Mutating a helical minibinder against ribonuclease VapC3

The starting design is a 73-residue minibinder that lays two helices against a mostly helical face of its target, ribonuclease VapC3.

Target sequence: MVKNIIIDASVIVKWFIDENDSDKAEIIKEQFINEKINIIIPALLNFEVLSALKYSKLFNLEELNSVGESIENYGFNIIMIRDEIREKMIEFAINHDISIYDASYLALAEKFKTQLITADEKIIKKLPKNLKLLILNLKNYNKD

Starting design: MTSEELRQLQREALAEIRMLRVAIRRLLRAAAEAGDDGDDVLDEDGYTLEELRAMKRRAIRRADELFEAWRRR

On binder helix 1, R7, Q10, L14, I17 and R21 follow the target from S66 to the loop residue G75. Helix 2 runs from target E35, past I33 and Y74, to the patch around target F16, F59 and E63. All structures and outcomes here are computed rather than measured, with each change in binding inferred from how a structure prediction model rates the variant's interface. Each variant is made from, and compared with, the best design so far, called the incumbent.

1. R21Y, in helix 1, lowers predicted affinity. The arginine rests against target G75, whereas with a rigid aromatic ring in its place the model cannot position the binder reliably. There are no dependable new contacts to interpret, and the starting design remains the incumbent.

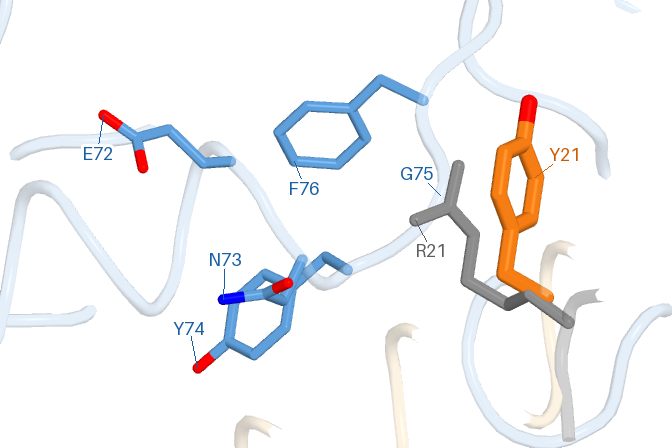
R21Y beside target E72 to F76, with the old side chain in gray, the new one in orange and target residues in blue. Here and below, any dashes link polar atoms that lie close in one sampled model; only those that persist from model to model count as bonds in the text.

2. Q10T, also in helix 1, gives lower predicted affinity and is dropped. Glutamine hydrogen-bonds to target S66. Threonine is polar too, but shorter and branched near the backbone, so it may fail to reach the serine. The variant's placement is too uncertain to confirm this.

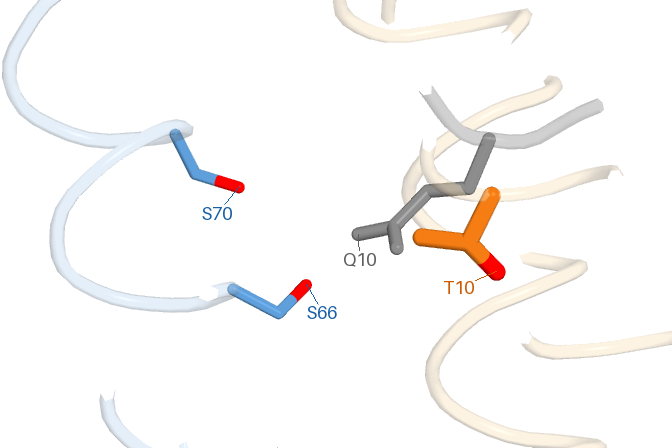
Q10T with target S66 and S70.

3. W70M, near the end of helix 2, raises predicted affinity. Tryptophan lies against target E62, E63 and S66, while methionine keeps only E62. Nearby, however, binder F67 gains contact with target F59 and E63, which suggests that the slimmer, flexible side chain lets its neighbor settle in. This variant becomes the incumbent.

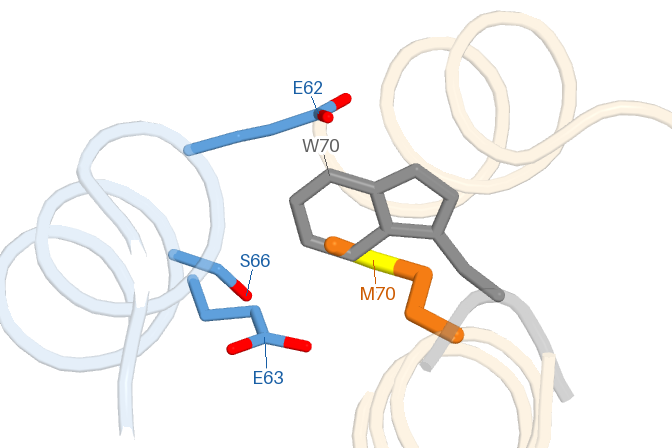
W70M with target E62, E63 and S66.

4. With R21A, predicted affinity is much lower, and arginine stays. Alanine gives up the contact with target G75 and finds no lasting replacement. Its methyl group suits a helix but probably offers too little surface to meet this loop.

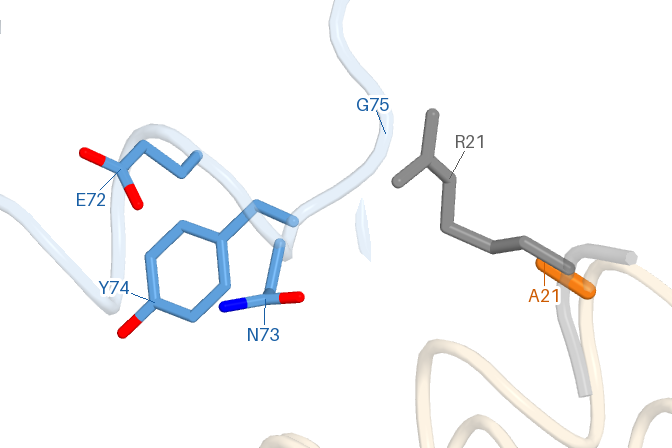
R21A near target E72, N73, Y74 and G75.

5. Q10L sharply lowers predicted affinity and is discarded. In the incumbent, the glutamine amide hydrogen-bonds to target S66 and S70. Leucine is of similar size but cannot partner a serine hydroxyl. That is a plausible cause, although the model settles on no trustworthy arrangement of this complex.

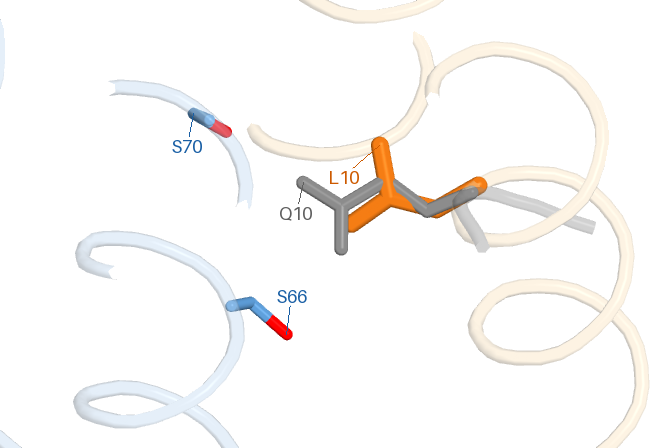
Q10L beside target S66 and S70.

6. M70R leaves predicted affinity far lower, so methionine is retained. Methionine sits against target E62, and a positive charge might seem a natural match for that glutamate. Yet the arginine variant cannot be docked with confidence, so nearby opposite charge is by itself a poor guide here.

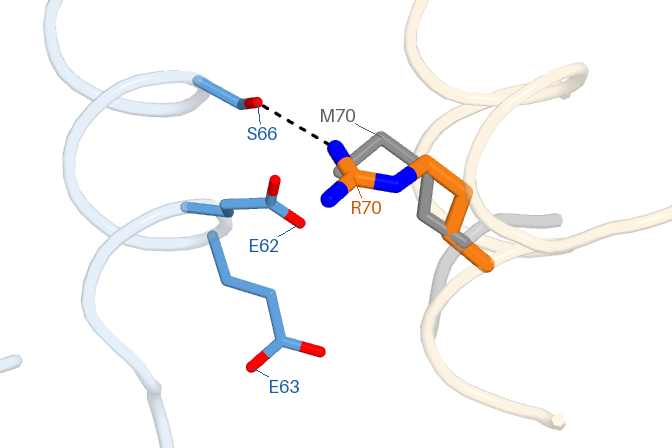
M70R near target E62, E63 and S66.

7. For R21M, predicted affinity is much lower than the incumbent's. Methionine keeps much of the length and flexibility with which arginine reaches target G75, but the binder's position becomes uncertain. A long side chain alone is apparently not enough, and the mutation is dropped.

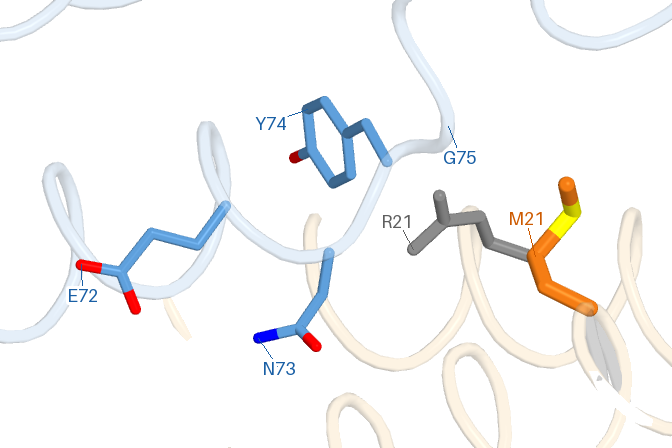
R21M with target E72 to G75.

8. L14G, in the middle of helix 1, lowers predicted affinity and is not kept. Leucine covers target E69, S70 and N73, while glycine only grazes E69 and N73. Binder Q10 and M70 gain packing against target S66, but binder R21 loses target G75 and binder F67 loses target E63. Removing the side chain seems to shift both helices, and glycine may also loosen helix 1.

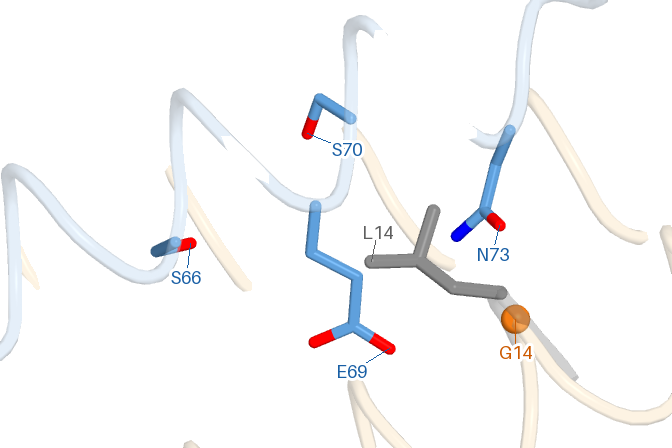
L14G among target S66, E69, S70 and N73.

9. D64Y, in helix 2, leaves predicted affinity about unchanged. Aspartate forms a salt bridge with target K29 and a hydrogen bond with target Y74. Tyrosine instead leans on K29 and hydrogen-bonds to the backbone of target W15, while binder Q10 adds packing against target S66. The exchange appears roughly even, and the incumbent keeps D64.

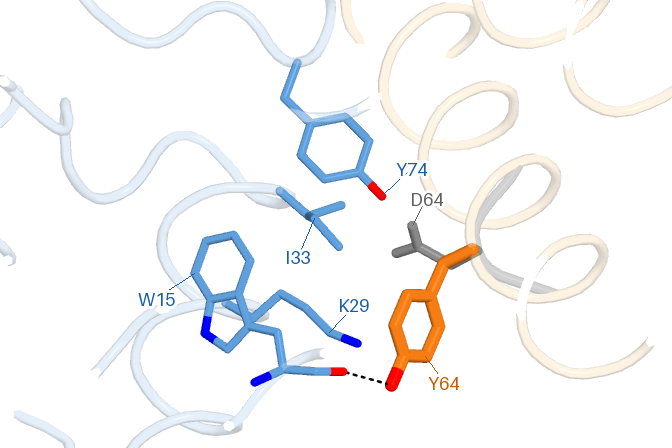
D64Y with target W15, K29, I33 and Y74.

10. R21S results in lower predicted affinity. The small polar serine loses arginine's contact with target G75 and merely brushes target N73. Like alanine, it may be too small to engage this edge of the site, and the incumbent stands.

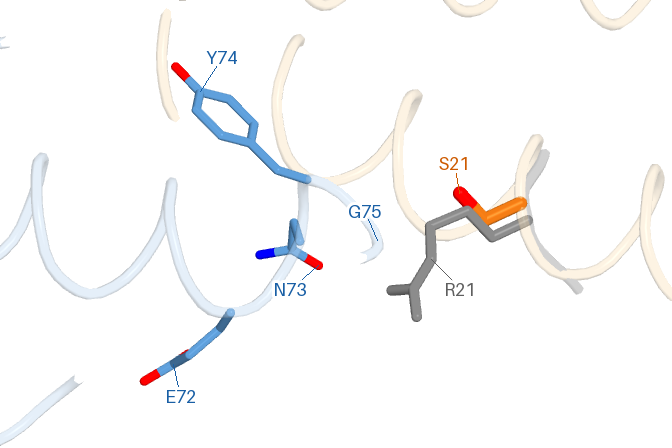
R21S beside target E72, N73, Y74 and G75.

11. With R7S, early in helix 1, predicted affinity is lower. The incumbent's arginine lies along target E62 and S66 and forms a salt bridge with target E69. Serine offers only a hydrogen bond to E62, although binder R21 picks up target N73. The lost reach and charge pairing probably outweigh these gains, and R7 stays.

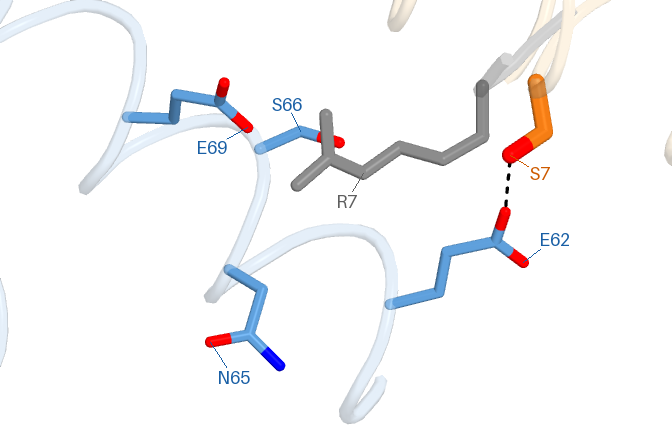
R7S with target E62, N65, S66 and E69.

12. R53K, in helix 2, makes no clear difference to predicted affinity. Lysine reproduces both the packing and the salt bridge that arginine makes with the target loop residue E35. Either long, positive side chain seems to serve, and the incumbent keeps arginine.

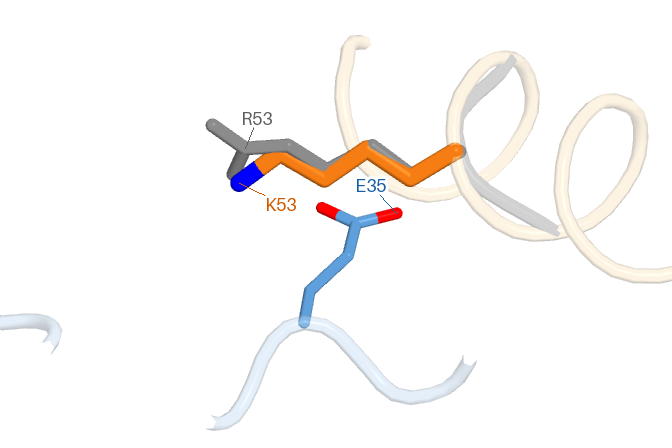
R53K beside target E35.

13. R71H, at the end of helix 2, lowers predicted affinity and is set aside. Histidine still lies against target F59 and E63, but the salt bridge to E63 becomes a hydrogen bond, and the bond to the backbone of target L58 disappears. Arginine's length and dependable charge likely let it engage the loop and the glutamate together.

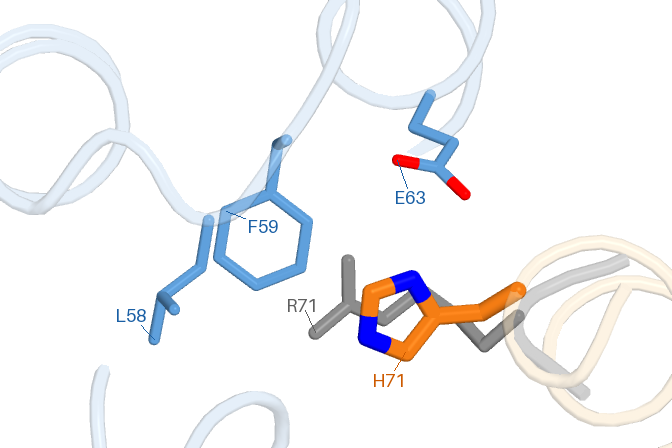
R71H with target L58, F59 and E63.

14. R21K has lower predicted affinity than the incumbent and is dropped. Lysine preserves the charge but loses target G75, making only glancing contact with target E72 and N73. The swap tolerated at binder position 53 is costly here, which suggests that side-chain shape matters more than charge.

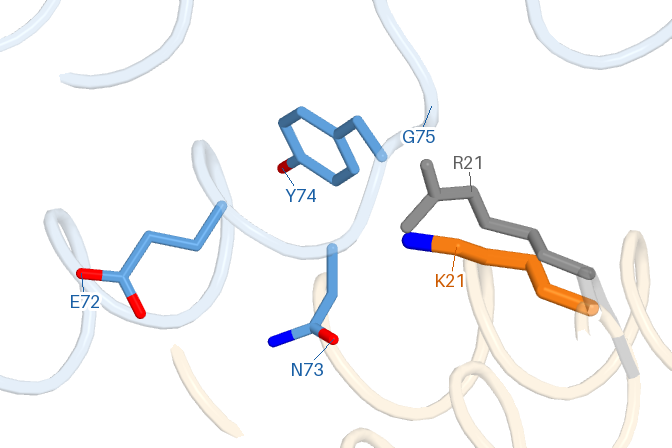
R21K near target E72 to G75.

15. L14V makes predicted affinity much lower, so leucine remains. Valine keeps target E69 and N73 but loses S70, while binder R21 gains contact with target N73. Valine's shorter reach and poorer fit to a helix may both contribute, though the contacts do not explain why it fares worse than glycine.

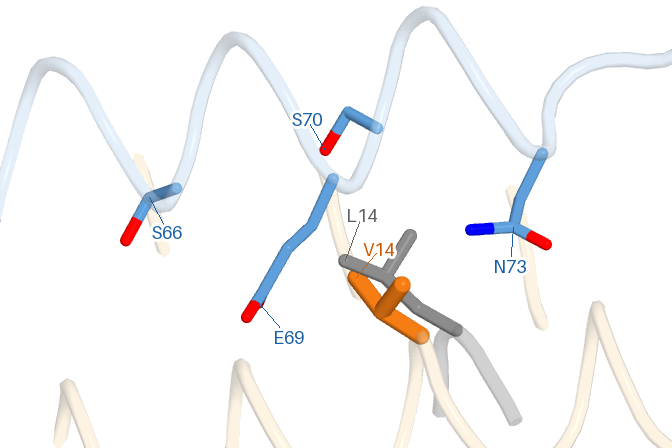
L14V with target S66, E69, S70 and N73.

16. L14S lowers predicted affinity and is not adopted. Serine hydrogen-bonds to target E69 and N73 and still rests on E69, but leucine's contact with target S70 is gone. As with glycine, binder R21 and F67 lose target G75 and E63, respectively. New polar bonds apparently cannot replace leucine's broader fit along the target helix.

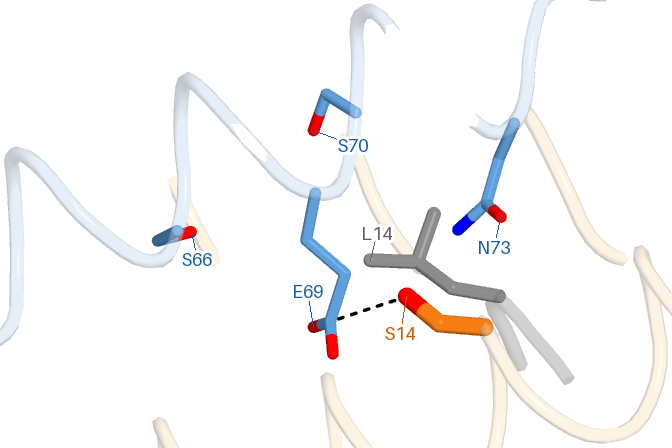
L14S beside target S66, E69, S70 and N73.

17. After R57S, in helix 2, predicted affinity is essentially level. Arginine contacts target I33 and N34 and forms a salt bridge with target E35. Serine stays against I33 and hydrogen-bonds to its backbone. That bond may compensate, or the salt bridge may be dispensable because binder R53 also pairs with E35. The incumbent keeps R57.

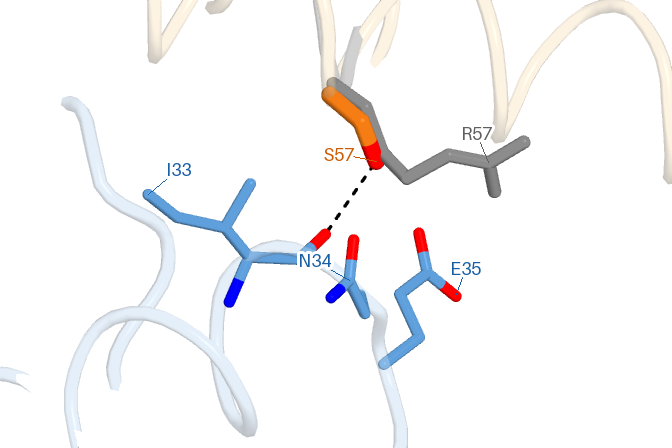
R57S with target I33, N34 and E35.

18. I60F, in the middle of helix 2, gives higher predicted affinity. Phenylalanine keeps isoleucine's contacts with target I33 and Y74 and extends to target F32. Binder K56 gains packing on target E35, while binder D64 loses its hydrogen bond to target Y74 and binder F67 loses target E63. The larger ring probably covers this hydrophobic patch well enough to offset the losses. The new incumbent carries W70M and I60F.

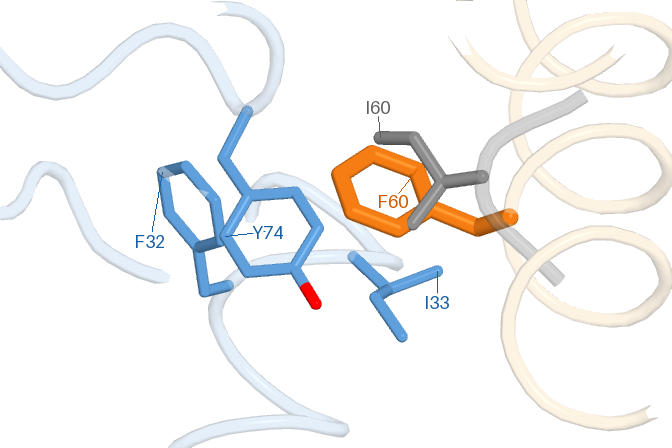
I60F with target F32, I33 and Y74.

19. R21I raises predicted affinity and joins the incumbent. Where arginine rested on target G75, isoleucine only skims target N73, Y74 and G75. On helix 2, binder K56 trades its packing on target E35 for a hydrogen bond to the backbone of target I33, while binder R57 loses target N34 and binder F60 loses target F32. These contacts do not readily explain the gain, although a small reseating of the binder is possible. The other mutations at position 21 were made without I60F, so the benefit could depend on that background.

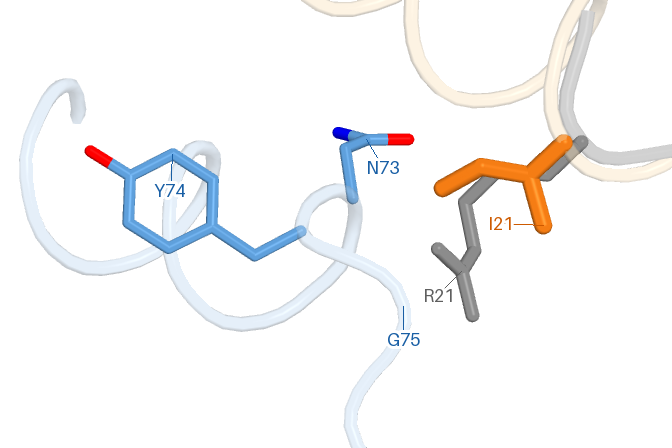
R21I beside target N73, Y74 and G75.

The best design overall combines R21I, I60F and W70M. Its predicted affinity is much higher than that of the starting design, and its interface is modelled with confidence.

Final design: MTSEELRQLQREALAEIRMLIVAIRRLLRAAAEAGDDGDDVLDEDGYTLEELRAMKRRAFRRADELFEAMRRR

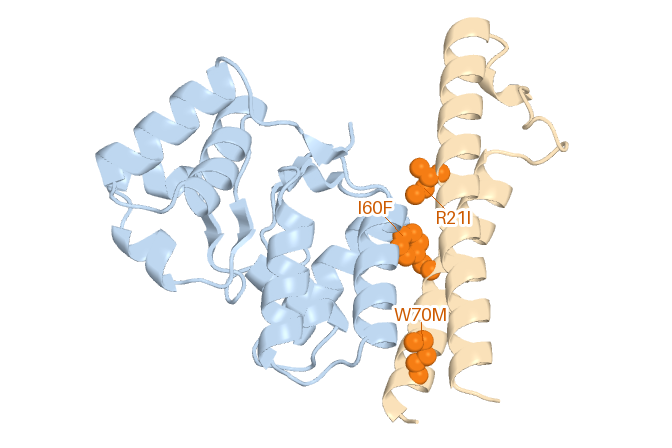
The whole final complex, with the target in pale blue, the binder in pale orange and the side chains that differ from the start as orange spheres.

Against VapC3, the predictions favor a hydrophobic center flanked by long polar side chains. On binder helix 2, this means phenylalanine at position 60, over target I33 and Y74, and methionine rather than tryptophan or arginine at 70. Binder F67, never itself mutated, sits between them against target F16, F59, S66 and V67. On helix 1, leucine is preferred at 14, spanning target E69, S70 and N73.

The favored polar contacts come from binder R7 pairing with target E69, binder Q10 hydrogen-bonding to target S66, and binder R71 reaching both target E63 and the L58 backbone. Binder positions 53, 57 and 64 each tolerate the one alternative tried. Position 21 is sensitive despite its sparse contacts: isoleucine is favored alongside binder F60, while tyrosine, alanine, methionine, serine and lysine all trail arginine in earlier backgrounds. Elsewhere on the binder, the predictions argue against shortening the side chains at 7, 10, 14 or 71, and against replacing the amide at 10 with a nonpolar group.